Target, a group II intron maturase-specific domain-containing protein from Oscillatoriophycideae: MKEKVLAFCQRIGEEIKALNGTTAEAIIRKLNPILRGFANYYKIGVSKETFAYISQRTWYYLWKWAKRKHPNKSNKWVKKQYFRTVDGDRWTFSCFPEVRGAKKETKKLIYSL

Starting design, a 71-residue minibinder: MSKKERMQAVLEKAKKEAKNVDELMAAFDEFKDIFFESDGDEDEDEDEIDKVGEKHFMEFMKLMKKFIKKQ

Computed backbone of the complex, before any changes:
Amino acid sequence: MKEKVLAFCQRIGEEIKALNGTTAEAIIRKLNPILRGFANYYKIGVSKETFAYISQRTWYYLWKWAKRKHPNKSNKWVKKQYFRTVDGDRWTFSCFPEVRGAKKETKKLIYSL
Amino acid sequence: MSKKERMQAVLEKAKKEAKNVDELMAAFDEFKDIFFESDGDEDEDEDEIDKVGEKHFMEFMKLMKKFIKKQ
């Protein structure tokens, strides 16, 4: 179980790195099916500790992606562009798609435990 | 205390005192709050803060990994 969690986190990091220079929407659309698939496959066997670990590693990879995209902006500025409080999670990676201004962020399994 | 010192203090407290993943997550949120503060007076070199932050993030992840084996 632990080895699969670590390998999954490595895969997440690779997927995010492959999306260097893209948009938050592109990342969300790529990652949500992957995160959802992991949860569905391990639904009964995944602990709170495991989801917390995946969540924080994913946050760190997303933070590095955001920093690479905006090398001339302060840390606070970059954080405000990509991370918001959603459903009590203060660090939800999200975007506001242009369509009608209503679409906020995609659901992330790692933040719905 | 400087930003660096405050970040280090949160990590050291978590290392000594955290007993479960909930306490580690609370400490990590506190760490992030300090990391992202916009100091109105002076600030340490942001590049140095980034390097220290990465080191401390890795330490937090090591601590969290220990709790995964409780299943």

The binder's second and third helices lie against a mostly helical site. There, the target's aromatic Tyr53, Trp59, Tyr60, Trp63 and Trp91 sit among polar Gln56 and Asn75 and basic Lys67, Lys79 and Arg90. All structures and outcomes here are computed, with each prediction judged at the interface, and none is measured. Each mutant is compared with the template, the best design so far. Changed residues belong to the binder, and the residues they touch belong to the target.

## Along helix 3

Glu46 hydrogen-bonds to the target's Asn75 backbone, Phe57 rests on Gln56, Trp59 and Tyr60, and Lys69 sits near the like-charged Lys2. What does E46D/F57M/K69Y do?

Predicted affinity rises, and this mutant becomes the template. Asp46 makes no lasting contact, but Met57 lies against Trp59, Tyr60 and Trp63, and Tyr69 against Lys2. The binder's Glu54 also gains a salt bridge to Lys64. Flexible packing among the rings and relief of charge repulsion may both contribute.

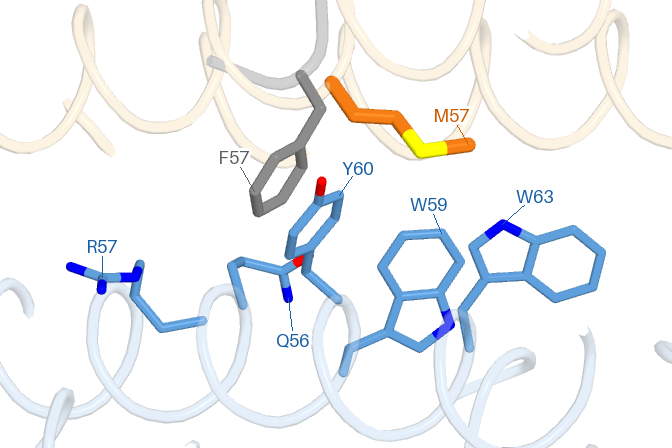
F57M near Trp59, Tyr60 and Trp63, with the old side chain gray, the new one orange and target residues blue. The close-ups each come from a single predicted structure, whose polar contacts are dashed; the description keeps to bonds found in a majority of the models.

## Positions 29 and 36

Asp29 grazes Arg90 and Trp91, while Phe36 nestles among Trp59, Trp63, Asn75, Lys79 and Trp91. How does D29A/F36D fare?

The calculation strongly disfavors it. Ala29 remains peripheral, Asp36 keeps only Lys79 and Trp91, and the binder's Met57 loses Trp63. A carboxylate, costly to strip of water, probably suits this aromatic patch poorly.

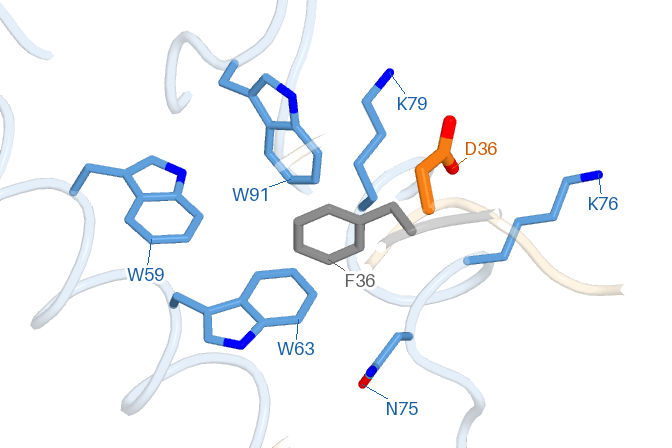
F36D beside Trp59, Trp63, Lys79 and Trp91.

## Lys32 and the loop

Lys32 hydrogen-bonds to Gln56 and lies along Trp59 and Trp91; Glu44 and Asp45, in the loop, have no steady partners. What follows from K32F/E44N/D45F?

Predicted affinity falls sharply. Phe32 retains both tryptophans but cannot make the hydrogen bond, a plausible cause. Asn44 meets Ser74 and Phe45 brushes Lys73 and Ser74, at the price of acidic charge near a basic surface.

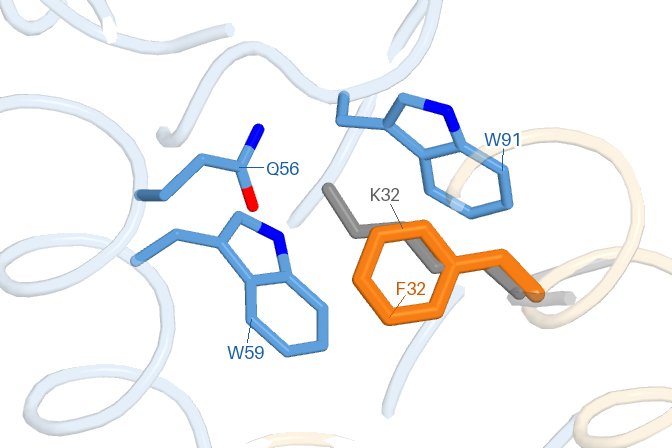
K32F with Gln56, Trp59 and Trp91.

## Opposite the target's Arg90

Asp33 forms a salt bridge with Arg90, and Glu44 has no steady contact. Does D33L/E44H make a difference?

Predicted affinity holds about level, so the template stays. Leu33 leans on Arg90 and Trp91, while His44 remains free. The binder's Asp29 takes over the salt bridge and hydrogen-bonds to Trp91, which may compensate.

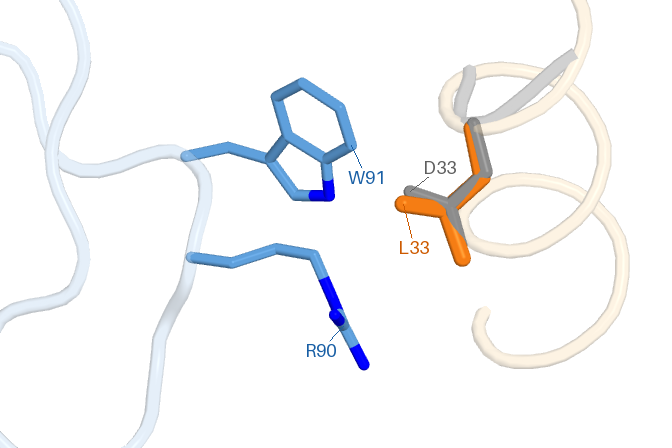
D33L next to Arg90 and Trp91.

## Around the target's Asn75

Phe36 sits among the tryptophans, and Asp50 pairs with Lys67 and hydrogen-bonds to Asn75. What about F36L/D50H?

This mutant underperforms badly in silico. Leu36 loses Trp59, His50 only skims Lys67, and the binder's Met57 slips off Trp63. Giving up Asp50's polar bonds with little packing in return may add to the cost.

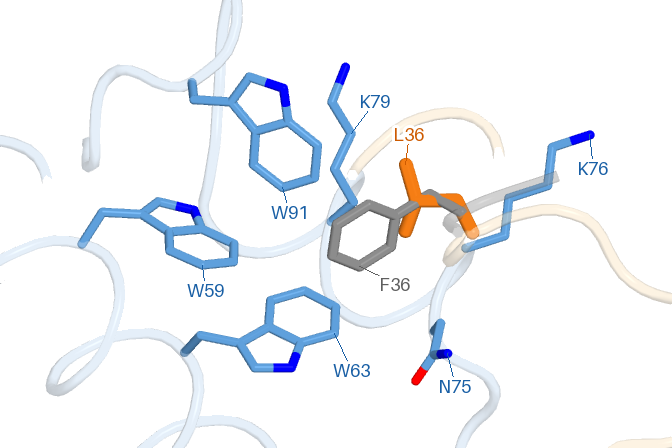
F36L among Trp59, Trp63, Asn75 and Trp91.

## Positions 29 and 43

Asp29 only brushes Arg90 and Trp91, and the loop's Asp43 has no steady partner. Will D29P/D43I matter?

Predicted affinity decreases steeply. Pro29 grazes Arg90 and Ile43 finds no partner, but the binder's Glu54 loses its hydrogen bond to Tyr60 and Met57 loses Trp63. Proline lacks the backbone NH that a helix relies on, so it may distort helix 2.

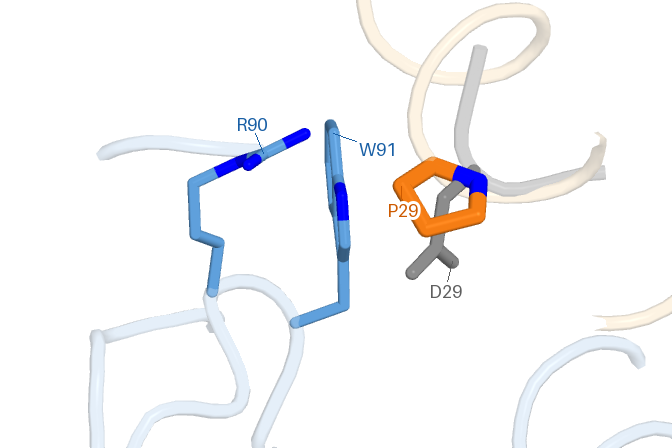
D29P near Arg90 and Trp91.

## Positions 32 and 68

Lys32 bonds to Gln56 beside the tryptophans, and Ile68, late in helix 3, rests on Glu49 and Tyr53. Where does K32Y/I68K lead?

It is heavily disfavored by the calculation, which cannot place the binder with confidence. The new contacts are therefore unknown, and neither change can be singled out.

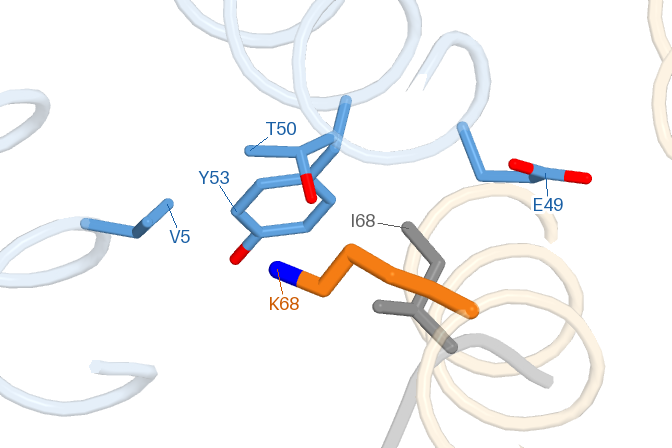
I68K with Val5, Glu49, Thr50 and Tyr53.

## Facing the target's lysines

Ser38, in the loop, hydrogen-bonds to Lys76, while Asp50 engages Lys67 and Asn75. How do the rings of S38W/D50Y compare?

Predicted affinity is essentially unchanged, and the template is kept. Trp38 lies against Lys76 and Tyr50 against Trp63 and Lys67, while the binder's Asp46 gains a backbone hydrogen bond with Asn75. These gains seem to offset the lost polar bonds.

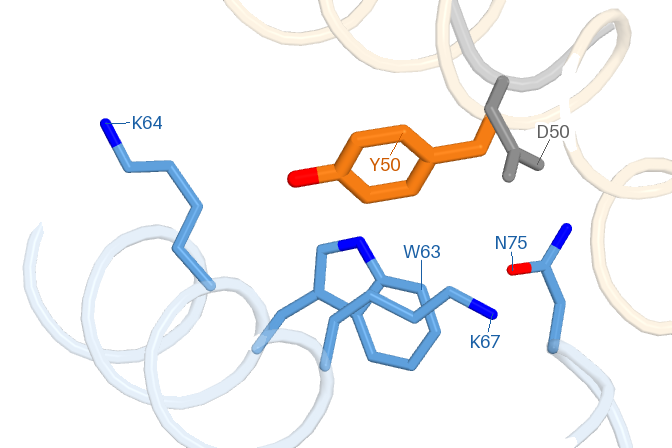
D50Y beside Trp63, Lys67 and Asn75.

## Positions 36 and 45

Phe36 touches Trp59, Trp63 and Trp91, whereas Asp45 has no lasting contact. What happens with F36L/D45E?

Predicted affinity decreases. Leu36 again loses Trp59 while keeping its other neighbors, and Glu45 stays free. The leucine is the likelier cause, though contacts alone do not establish why.

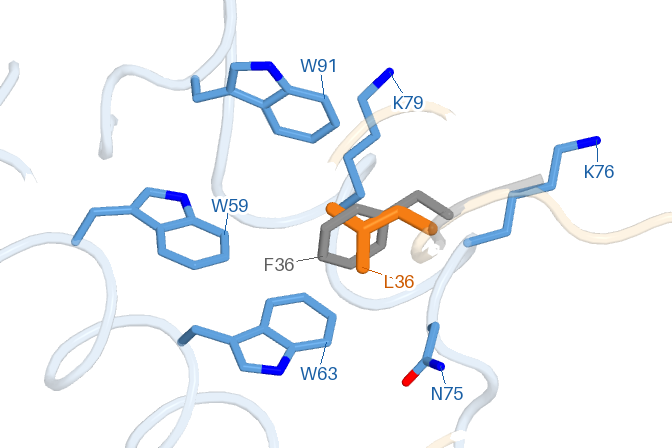
F36L with Trp59, Trp63, Lys79 and Trp91.

## Where helix 2 ends

Phe36 occupies the tryptophan patch, and nearby Ser38 hydrogen-bonds to Lys76. How does F36T/S38D turn out?

It outperforms the template in silico and replaces it, adding to the earlier E46D/F57M/K69Y. Thr36 touches Trp63, Asn75, Lys79 and Trp91, and Asp38 forms a salt bridge with Lys76. Threonine gives up Trp59 just as leucine did, so that contact appears dispensable. The new charge pair may supply the gain, but neither change is tested alone.

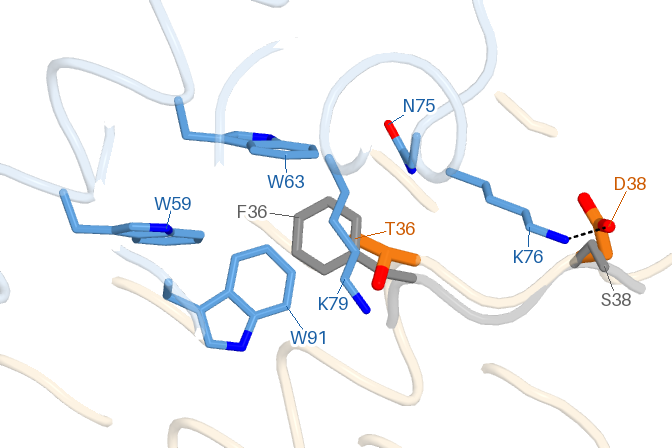
F36T/S38D near Trp63, Asn75, Lys76 and Trp91.

## Methionines in helix 3

Met61 lies on Gln56, Arg57 and Tyr60, and Met64 on Ala52, Tyr53 and Gln56. What comes of M61W/M64V?

Predicted affinity falls a long way. Trp61 keeps the same partners, but Val64 misses Ala52. Elsewhere in the binder, Lys32 loses its bond to Gln56 and Met57 loses Trp63. A bulky ring beside a shortened side chain may shift how the helices sit.

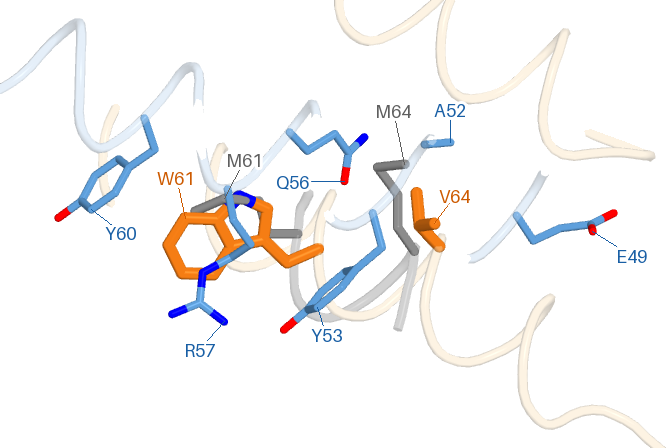
M61W/M64V against Ala52, Tyr53, Gln56 and Tyr60.

## Positions 29, 32 and 54

Asp29 now touches Trp91, Lys32 bonds to Gln56, and Glu54 bonds to Tyr60 and Lys64. How is D29E/K32F/E54D received?

The calculation disfavors it by a wide margin. Glu29 and Asp54 preserve their contacts, which points toward Phe32. Its ring reaches Trp59, Trp63, Lys79 and Trp91, but the Gln56 bond disappears, and the binder's Met25 loses Ala52 and Gln56.

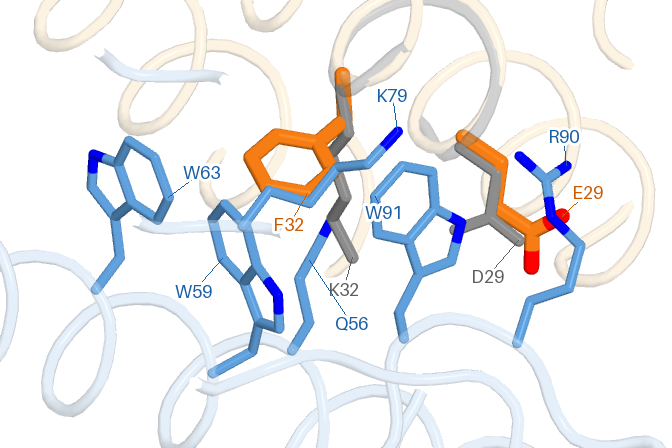
D29E/K32F among Gln56, Trp59, Trp63 and Trp91.

## Positions 28, 33 and 57

Phe28 covers Gln56 and Trp59, Asp33 pairs with Arg90, and Met57 meets Trp59, Tyr60 and Trp63. What is the effect of F28L/D33E/M57G?

Predicted affinity drops greatly. Glu33 pairs with Lys79 as well as Arg90 and hydrogen-bonds to Trp91, but Leu28 keeps only Gln56 and Gly57 has no steady contact. Lost packing probably outweighs the added bonds, and glycine may also loosen helix 3.

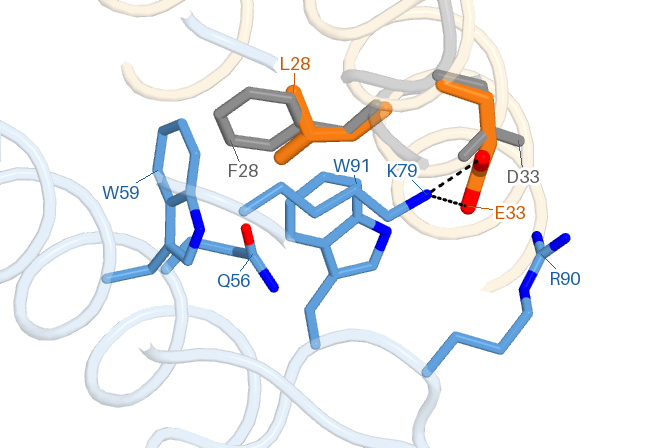
F28L/D33E with Gln56, Trp59, Lys79 and Arg90.

## Rings on both helices

Val21 touches Glu49, Lys32 bonds to Gln56, and Glu54 engages Tyr60 and Lys64. How does V21H/K32W/E54F perform?

It underperforms severely in silico. His21 adds Ala52, Trp32 spreads over the tryptophans and Lys79, and Phe54 rests on Tyr60, Trp63 and Lys64. Yet the polar bonds at 32 and 54 vanish, and the binder's Met25 loses its packing. Extra ring surface seems a poor exchange here.

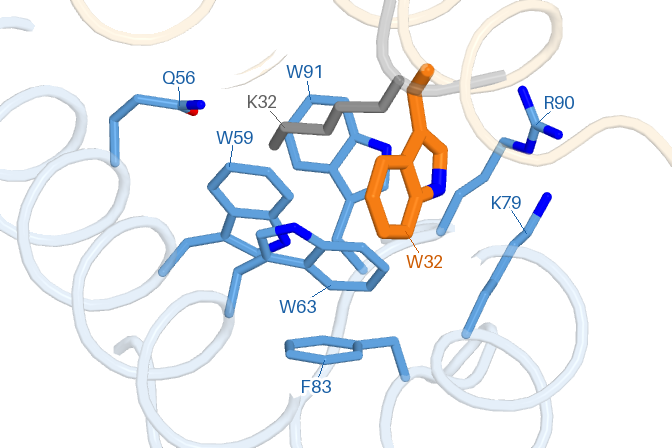
K32W amid Gln56, Trp59, Trp63 and Trp91.

## Neighbors on helix 2

Lys32 spans Gln56, Trp59 and Trp91, while Thr36 meets Trp63, Asn75, Lys79 and Trp91. What does K32L/T36Q bring?

Predicted affinity falls. Leu32 keeps the tryptophans without the hydrogen bond, Gln36 retains only Trp91, and the binder's Asp38 loses its salt bridge to Lys76. Both positions may contribute.

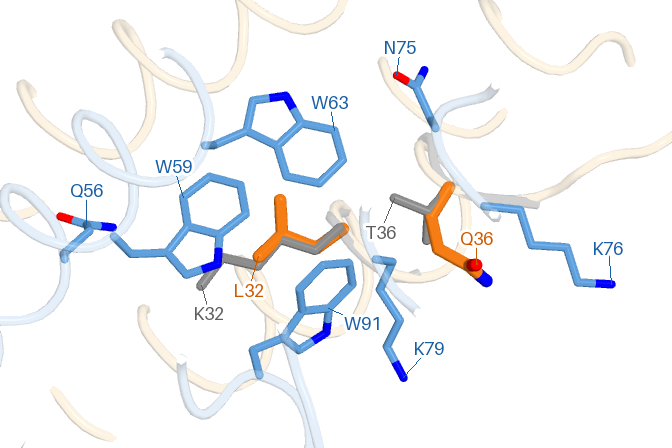
K32L/T36Q near Gln56, Trp59, Trp63 and Trp91.

## Positions 25 and 69

Met25 rests on Ala52 and Gln56, and Tyr69 on Lys2. Does M25A/Y69F shift the balance?

The calculation has no clear preference, so the template stands. Ala25 only brushes Gln56, while Phe69 reaches Lys2, Val5 and Leu6. Packing gained in one place may cancel packing lost in the other.

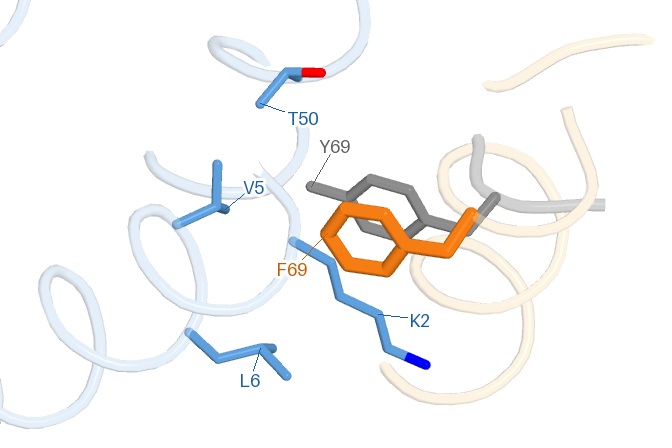
Y69F beside Lys2, Val5 and Leu6.

## Near the target's Tyr53

Met25 touches Ala52 and Gln56, Lys65 leans on Tyr53, and Ile68 meets Glu49 and Tyr53. What results from M25L/K65R/I68V?

Predicted affinity stays about the same, and the changes are not adopted. Leu25 and Arg65 keep their partners, while Val68 trades Tyr53 for Thr50. Similar side chains appear to do similar work here.

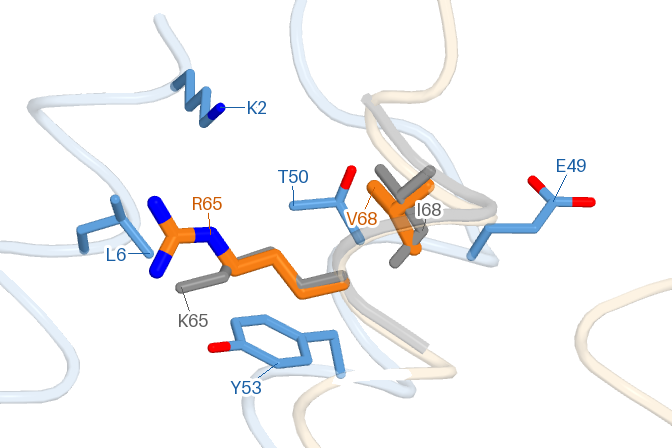
K65R/I68V with Glu49, Thr50 and Tyr53.

## What this target wants

The best design carries F36T/S38D/E46D/F57M/K69Y. Its interface is confidently modelled, and its predicted affinity is far above that of the start.

Final sequence: MSKKERMQAVLEKAKKEAKNVDELMAAFDEFKDIFTEDDGDEDEDDDEIDKVGEKHMMEFMKLMKKFIYKQ

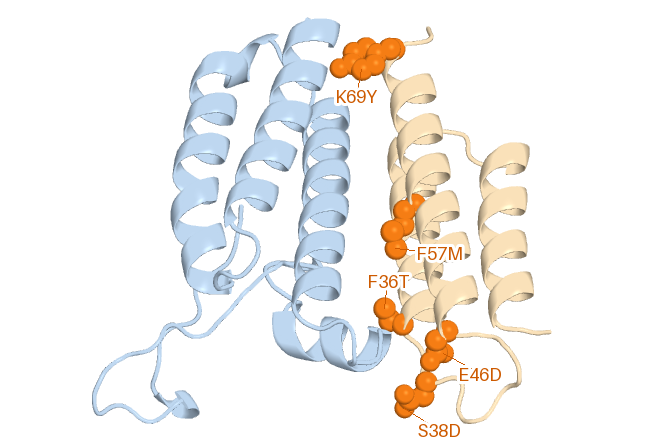
The final complex, with the target pale blue, the binder pale orange and side chains that differ from the start as orange spheres.

The predictions favor flexible, hydrophobic packing along the target's central helix, supplied by the binder's Met57, Met61 and Met64, with Phe28 alongside. They also favor Lys32, whose chain lies against the tryptophans while its tip bonds to Gln56. Every mutant replacing it is disfavored, though each has other changes too.

Around this core, the favored design sets the binder's Asp33, Asp38, Asp50 and Glu54 against the target's Arg90, Lys76, Lys67 and Lys64. The first three can be replaced when other contacts appear to compensate. Position 36 suits small, neutral threonine when paired with Asp38, and position 69 accepts an uncharged ring. Positions 25, 65 and 68 tolerate conservative changes.

The calculations argue against rings or leucine at 32, aspartate, leucine or glutamine at 36, proline or glycine within the contacting helices, and combinations that pull the binder's Met57 away from the target's Trp63.